Replacements in an antibody Fv against the rice TFIID subunit 1 bromodomain

The target is the bromodomain of transcription initiation factor TFIID subunit 1 from Oryza sativa subsp. japonica.

Target sequence: KRHRGGEVELSNILEKIVDHLRTMSCSFLFRKPVTKKEAPDYFDIIERPMDLGTIRDKVRKMEYKNREDFRHDVAQIALNAHTYNLNRHPHIPPLADELLELCDYLLEES

Starting Fv, numbered sequentially along each chain: VH: EVQLVESGAEVKKPGSSVKVSCKASGDTFSNSAYSWVRQAPGQGLEWMGGIALEYDVINYAQKFQGRVTITADESTSTAYMELSSLRSEDTAVYYCARGDLQDYWNANFFANLGVWGQGTTVTVSS VL: QSALTQPASVSGSLGQSVTISCTGSSSYKDRLYDVSWYQQHPGKAPNLMIYDNKRSSGVSNRFSGSKSGNTASLTISGLQAEDEADYYCSSRNLLDQNVFGGGTKLTVL

The two are predicted to dock like this:
């Protein structure tokens, strides 16, 4: 499918951002989808899984109409981290919060 | 007991590149983070960048982005730093340093630089 | 990105205590993360003394670190002649880049 120049430019910007996020230390646990082996009950608790790999695929398919839709998916990573790890791994939600903060910084600088 | 041995001193002309090596002895190379820190004569420490292979992390200080390349070779337990487009202000001692990845929940991969190489003097002059 | 600010020099007499400060930027994106402290004698590589809340192996309990708000402090009690050296703090920024302070020369009188 042919895409307009504005859509290509947005996708180029977002791809740089998600690639940058994927290299940051706070992102390690959020680079790939959570698997059932890692967290057997994850899909019983988390309604809308999200990760940076999935976000990158969506960027490359030009599925984001604006920066806010992209941010929404990064925010979902943080929401899921808080929801799943409430009484499990208290150090994980702060990493996801840092990831979202970094996302906001990079979006603002773009 | 881990030791870091760097390659020898170099004299370079402006516009050229230098590649400094840092060979780690001892235990597992891939379970640590390696940084490059330079110090110009009479000046303070400057972090240039680092690599943490286990976590697929390579990061550079903004000042050096685009001029520095950090790589590692697990088979030889050696980290490398290459600095291009050299200028006289790049004259410095270049240290490699190792930090332990004590806890993967900790986002401070390049902190806690507990083991340092002896330093490699790079002189850039015409 | 924001530098870590240290005083250029501090001094103290043998047996006294001295504190070296390290202040990060107060901007929204430049919070002060875990701070490490390094000692460097002339002609030598730096030596890690403190990593947030912990002394490095073999480091005297005369050295202690603390952090409050956007300022970290290294306190050296019972000053000895060998404590005369340059001291650097370091921390990371939001972009996972390690940053050193400008260094503090400690003179023991």
């Amino acid at each position: 499918k042919r895409h307009r120049g504005g859509e290509v430019e947005l996708s180029n910007i977002l791809e740089k951002i998600v690639d940058h996020l994927r290299t940051m230390s706070c992102s390690f646990l959020f680079r790939k989808p959570v698997t059932k082996k890692e967290a057997p009950d994850y899909f019983d608790i988390i309604e809308r899984p999200m990760d940076l790999g999935t976000i990158r695929d969506k960027v490359r398919k030009m599925e984001y109409k604006n920066r806010e839709d992209f941010r929404h998916d990064v925010a979902q990573i943080a929401l899921n981290a808080h929801t799943y790890n409430l009484n499990r791994h208290p150090h994980i939600p702060p990493l996801a919060d840092e990831l979202l903060e970094l996302c906001d910084y990079l979006l603002e600088e773009s | 007991e881990v030791q870091l041995v760097e390659s020898g001193a170099e004299v370079k002309k402006p516009g050229s590149s230098v590649k400094v090596s840092c060979k780690a002895s001892g235990d597992t190379f891939s379970n640590s983070a390696y940084s490059w820190v330079r110090q110009a004569p009479g000046q303070g420490l400057e972090w240039m960048g680092g690599i943490a292979l286990e976590y697929d992390v390579i990061n550079y200080a903004q000042k050096f982005q685009g001029r520095v390349t950090i790589t590692a070779d697990e088979s030889t337990s050696t980290a490398y730093m290459e600095l291009s487009s050299l200028r006289s202000e790049d004259t410095a001692v270049y240290y490699c340093a190792r930090g332990d990845l004590q806890d993967y929940w900790n986002a401070n991969f390049f902190a806690n630089l507990g083991v340092w190489g002896q330093g490699t003097t790079v002189t850039v002059s015409s | 990105q924001s530098a870590l600010t240290q005083p250029a020099s501090v001094s103290g007499s043998l047996g006294q205590s001295v504190t070296i400060s390290c202040t990060g930027s107060s901007s929204y994106k430049d919070r002060l993360y875990d701070v490490s402290w390094y000692q460097q004698h002339p002609g030598k590589a730096p030596n890690l003394m403190i990593y947030d809340n912990k002394r490095s192996s073999g480091v005297s309990n005369r050295f202690s670190g603390s952090k409050s708000g956007n300022t970290a402090s290294l306190t050296i009690s019972g000053l000895q002649a060998e404590d005369e050296a340059d001291y650097y703090c370091s921390s990371r920024n939001l972009l996972d880049q390690n940053v050193f302070g400008g260094g503090t020369k400690l003179t023991v009188l």

Every structure and binding outcome here is a prediction from a modeled interface, not a measurement.

Round 1. The variant with VH D56->W and VH N59->W is predicted to bind less strongly than the starting design. In CDR-H2, D56 only grazes target R31, and N59 only grazes target M24. With both tryptophans in place, the Fv cannot be positioned reliably. Two large rings may be too much for this edge of the interface, but no new contacts are available to confirm that. The starting design remains the current lead.

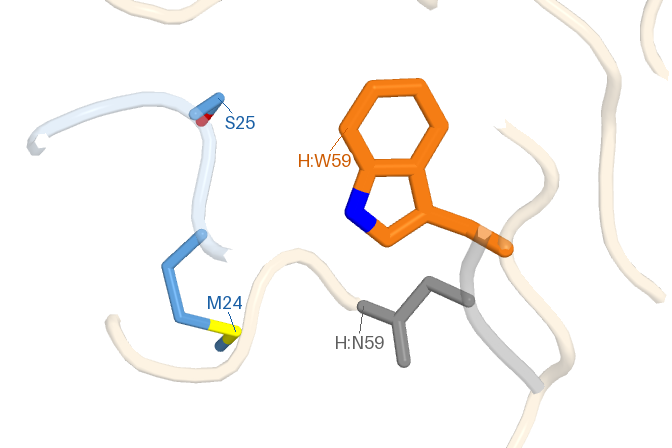
VH N59->W is shown with target M24 and S25, with the old side chain in gray, the new one in orange and target residues in blue. Only one of the repeated predictions is pictured each time, with dashes for its possible hydrogen bonds; some don't hold up in repeat predictions, and the text doesn't count them.

Round 2. Pairing VH A107->G with VL Y28->R is worth a look, because it improves predicted binding over the current lead. In CDR-H3, glycine keeps the backbone hydrogen bond that alanine makes to target S25. In CDR-L1, Y28 hardly reaches target E101, whereas arginine lies against target E101 and Y105 and forms salt bridges with target D104 and E108. A long, positive side chain suits this acidic helix and plausibly drives the gain, although neither replacement is tested alone. Elsewhere, VH W105 meets target L95, VH Y55 leaves target F28, and VL D96 comes near the like-charged target E98. Both replacements are carried forward.

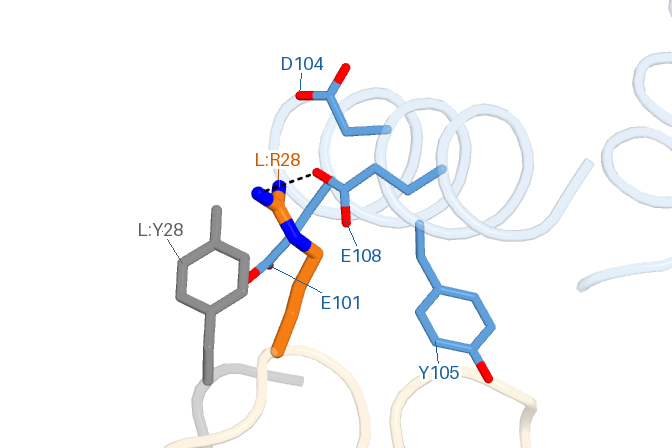
VL Y28->R is shown with target E101, D104, Y105 and E108.

Round 3. The mutant with VL Y33->V and VL L94->N looks like a large step backward in predicted binding. Y33 in CDR-L1 only brushes target E98 and E101, but L94 in CDR-L3 nestles against target E101, L102 and Y105. The variant has no dependable bound structure. Putting a polar amide where leucine covers a partly hydrophobic helix face is a likely cost, though losing the ring at VL 33 could matter too. The current lead stands.

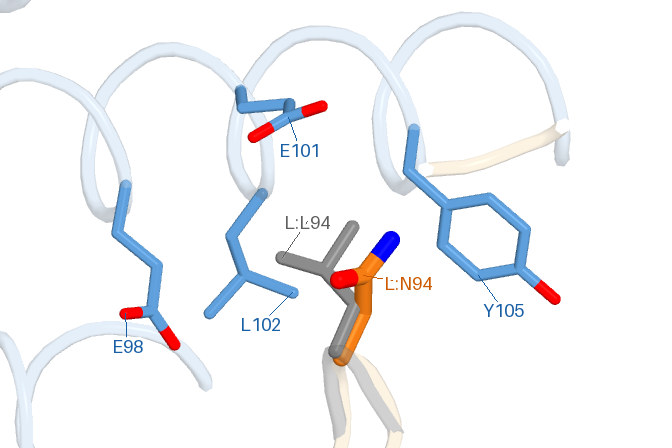
VL L94->N is shown with target E98, E101, L102 and Y105, with the variant laid onto the earlier design's pose.

Round 4. Carrying VL Y33->F, the binder forms an interaction with the target that is predicted to be much stronger than that of the current lead. The replacement removes only a hydroxyl. Where tyrosine skims target E98 and E101, phenylalanine settles against E98, and VL R28 shifts its packing from target E101 to E108. One reading is that the ring sits more snugly with no polar tip to accommodate. This variant becomes the current lead.

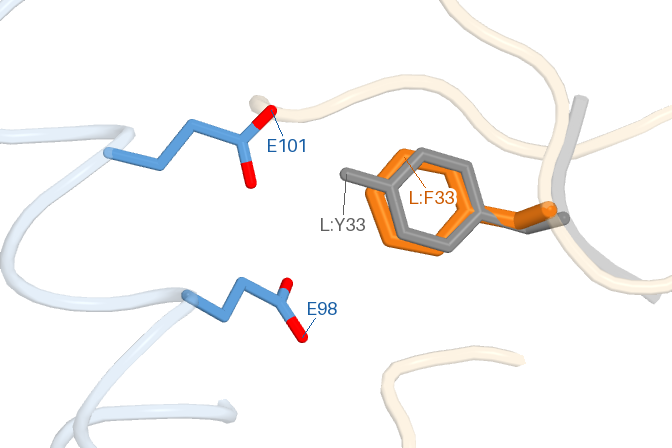
VL Y33->F is shown with target E98 and E101.

Round 5. The variant with VH G107->N and VL D96->I is expected to bind far less strongly than the current lead. D96 in CDR-L3 hydrogen-bonds to both the backbone and the side chain of target S25. Isoleucine can do neither and keeps only the contact with target M24. VH N107 gives up the backbone bond to target S25, instead touching target M24 and bonding to its backbone. The Fv shifts: VH Y104 and F109 both leave target S25, and Y104 loses its bond to target R31 while meeting target C26. The broken network around S25 seems the likely cause, and neither replacement is kept.

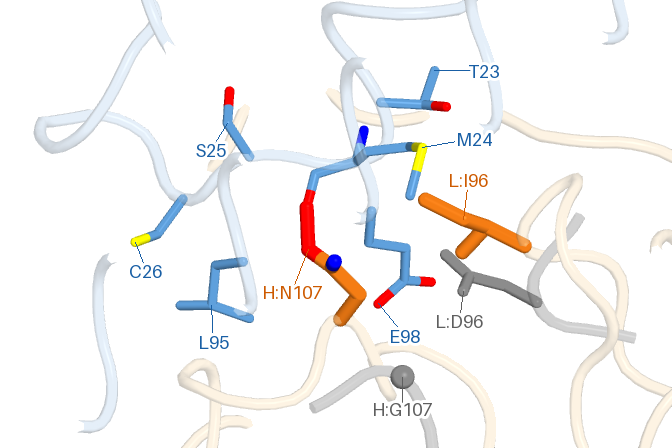
VL D96->I and VH G107->N are shown with target T23, M24, S25, C26, L95 and E98.

Round 6. Combining VH W105->Y with VL R31->L deserves a note, because it sharply impairs predicted binding. In the current lead, W105 in CDR-H3 rests on target L95, and R31 in CDR-L1 lies against target E101 and forms a salt bridge with it. No trustworthy placement emerges for the variant. Leucine cannot supply the charge and tyrosine offers a smaller ring, so either could contribute. Both are dropped.

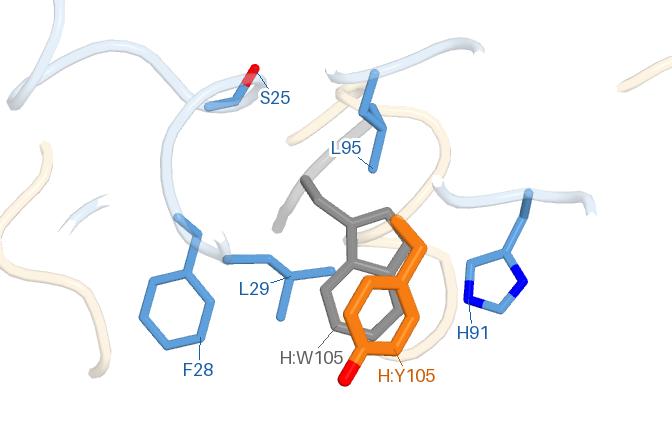
VH W105->Y is shown with target S25, F28, L29, H91 and L95.

Round 7. The VH G107->D mutant looks like a step backward in the predictions. Aspartate retains the backbone bond to target S25 and reaches target L95, but it brings a negative charge close to target E98. VH Y55 and W105 gain contacts, while VH Y104 loses its bond to target R31, VL F33 comes off target E98, and VL R28 no longer rests against target E108. Charge repulsion may contribute, and the asparagine variant of round 5 is also consistent with a preference for a very small residue here. The current lead keeps glycine.

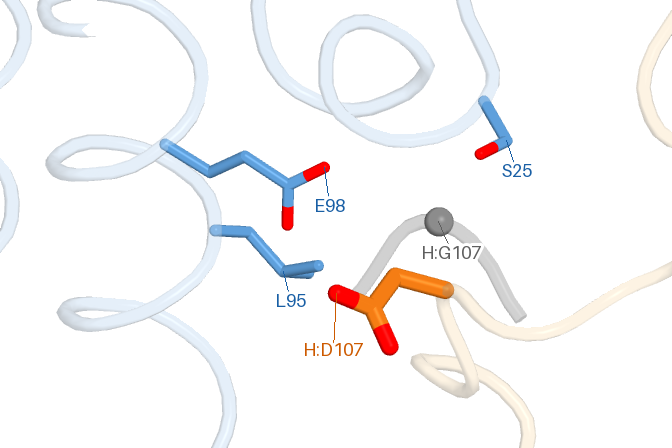
VH G107->D is shown with target S25, L95 and E98, with the old binder laid onto the new pose.

Round 8. Carrying VL N98->G, the binder forms a modeled interaction that is stronger than that of the current lead. Neither residue at this CDR-L3 position touches the target consistently. VH Y55 regains target F28, while VH W105 leaves target L95, VH G107 loses its bond to target S25, and VL R28 loses its packing against target E108. These contacts do not explain the gain, which may come indirectly from loop shape. The variant becomes the current lead.

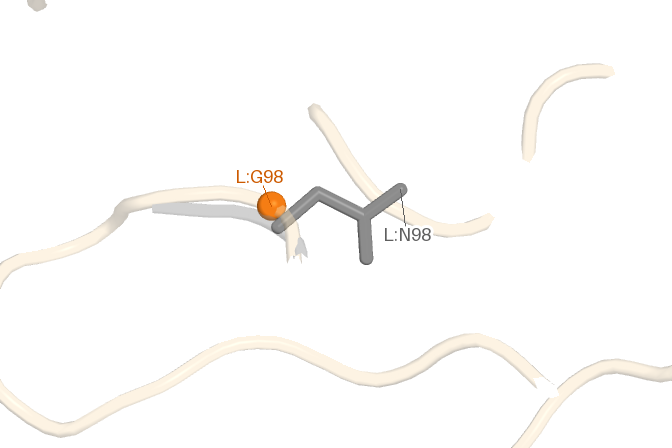
VL N98->G is shown, with no target residue close enough to be drawn.

Round 9. The variant with VH Y104->R and VL R28->S is predicted to bind less strongly than the current lead. Y104 in CDR-H3 sits against target S25 and F28 and hydrogen-bonds to target R31, whereas arginine there finds no lasting partner. VL R28 runs along target E101, D104 and Y105 and pairs with target E108, but the short serine only grazes E101 and Y105. Each replacement removes useful-looking contacts, and new ones from VH Y55 and V57 apparently do not compensate. The current lead is unchanged.

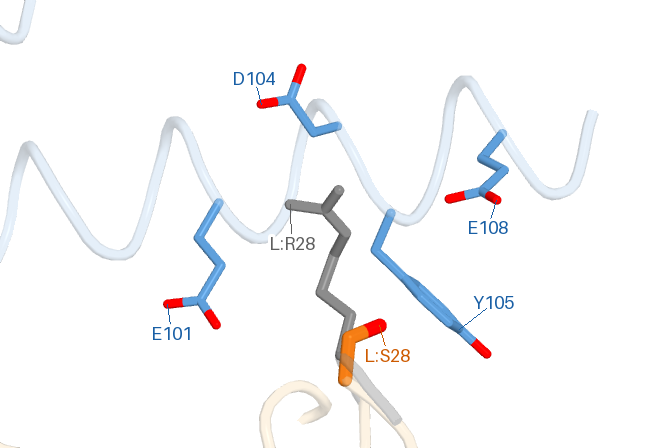
VL R28->S is shown with target E101, D104, Y105 and E108.

Round 10. VH W105->Y together with VL K29->I is worth a look, because it greatly weakens computed binding. VH W105 leans on target F28 in the current lead, while tyrosine lies against target H91, I92 and L95. In CDR-L1, isoleucine keeps lysine's contact with target Y105, but VL L95 loses its own. VH Y104 also loses its bond to target R31. Both variants containing VH W105->Y fare poorly, which casts suspicion on it, but each carries a second replacement. Neither change is carried forward.

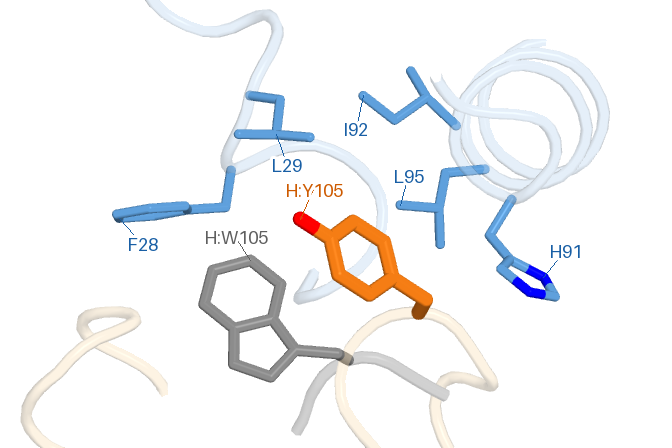
VH W105->Y is shown with target F28, L29, H91, I92 and L95.

Round 11. The VH W105->D mutant looks like a setback for predicted binding. The indole's contact with target F28 disappears, and aspartate scarcely reaches target L95. Neighboring VH Y104 trades target S25, F28 and R31 for target L29 and I92. A small, charged group seems a poor match for this hydrophobic patch, and tryptophan may also help hold Y104 in place. The current lead retains it.

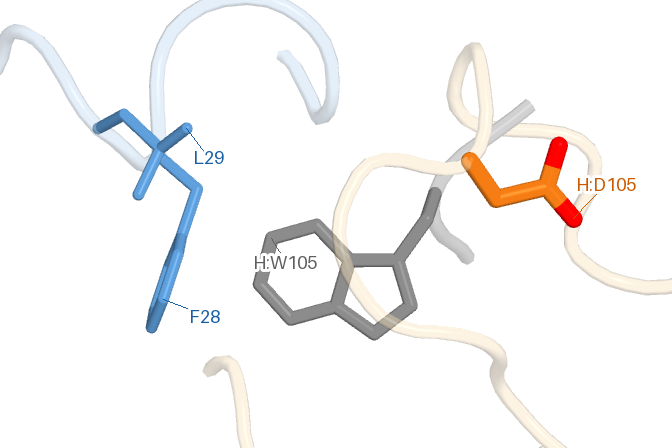
VH W105->D is shown with target F28 and L29.

Round 12. Carrying VL D96->N, the binder forms an interaction expected to be far weaker than that of the current lead. Asparagine keeps the contact with target M24 and the bond to the target S25 side chain, and it removes the like charge near target E98. However, the bond to the S25 backbone is lost, as it is with isoleucine. VH Y104 also lets go of target S25 and R31, and VH W105 moves from target F28 to H91. The carboxylate's two acceptor oxygens appear to be worth more than the repulsion costs. Aspartate stays.

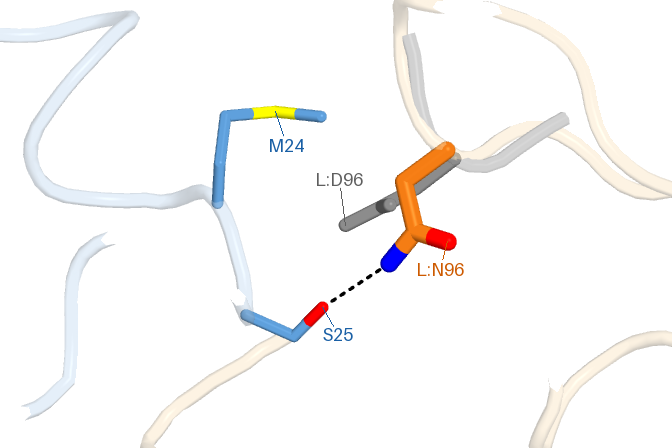
VL D96->N is shown with target M24 and S25.

Round 13. The VL R31->Y variant is expected to bind less strongly than the current lead. Arginine's packing and salt bridge with target E101 vanish, and tyrosine makes no persistent contact. VL R28 and K29 also slip off target Y105, and VL D96 off target M24. The charge pair may help seat CDR-L1 on the helix, which would also fit the leucine variant of round 6. The replacement is not kept.

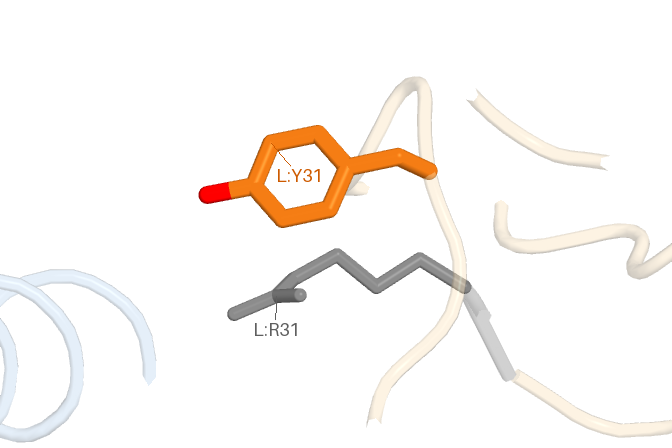
VL R31->Y is shown with the old binder laid onto the new pose and no target residue near enough to be drawn.

Round 14. VH Y104->S merits a note, because it impairs predicted binding relative to the current lead. Serine keeps none of tyrosine's contacts with target S25, F28 and R31, and VH W105 loses target F28 as well. As in round 9, VH Y55 gains a backbone bond to target R31 and VH V57 meets target S25, without making up the difference. Both rounds suggest that this position benefits from a ring that can also hydrogen-bond. The current lead stands.

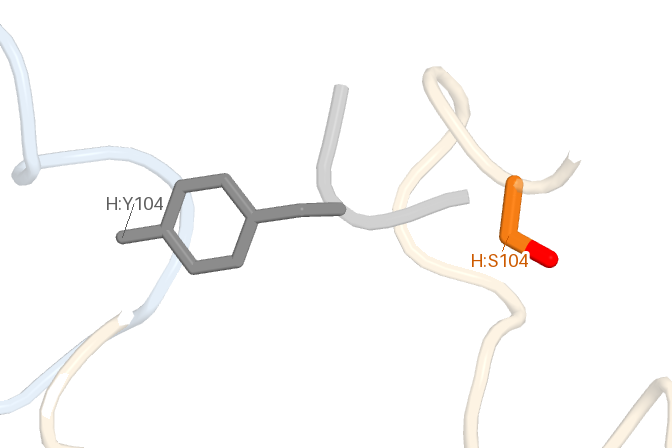
VH Y104->S is shown with the old binder laid onto the new pose and no target residue near enough to be drawn.

The best design overall is the round 8 variant, carrying VH A107->G, VL Y28->R, VL Y33->F and VL N98->G. It is predicted to bind far better than the starting design, and its interface is modeled with confidence.

Final Fv: VH: EVQLVESGAEVKKPGSSVKVSCKASGDTFSNSAYSWVRQAPGQGLEWMGGIALEYDVINYAQKFQGRVTITADESTSTAYMELSSLRSEDTAVYYCARGDLQDYWNGNFFANLGVWGQGTTVTVSS VL: QSALTQPASVSGSLGQSVTISCTGSSSRKDRLFDVSWYQQHPGKAPNLMIYDNKRSSGVSNRFSGSKSGNTASLTISGLQAEDEADYYCSSRNLLDQGVFGGGTKLTVL

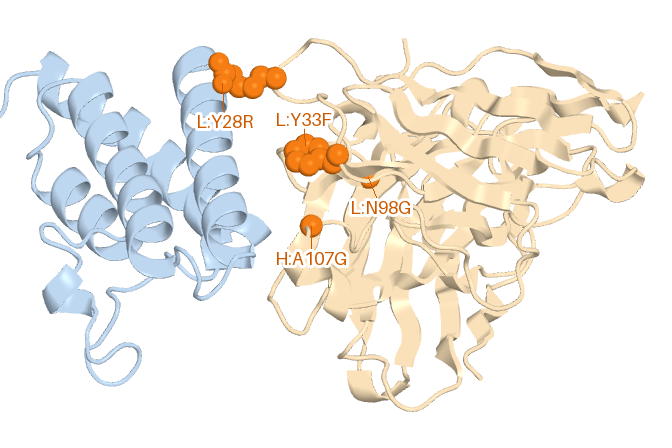
The whole final complex is shown with the target in pale blue, the binder in pale orange and the side chains that differ from the start as orange spheres.

Along the target's acidic helix, the predictions favor long, positive side chains: VL R28 pairs with target E108, VL R31 with target E101, and the unvaried VL R92 with target E98. Nonpolar packing accompanies these charges, with VL F33 preferred over tyrosine at target E98, and VL L94 and L95 covering target Y105. Around target S25, F28 and R31, the predictions favor aspartate at VL 96 for its hydrogen bonds, tyrosine at VH 104 and tryptophan at VH 105. Glycine is favored at VL 98 and, less certainly, at VH 107.

The changes to avoid are those that remove the CDR-L1 arginines, neutralize VL D96, strip the rings from VH 104 or 105, or add an acid at VH 107 beside target E98. A polar residue at VL 94 and tryptophans at VH 56 and 59 also look unfavorable in the models, though that evidence comes only from paired replacements.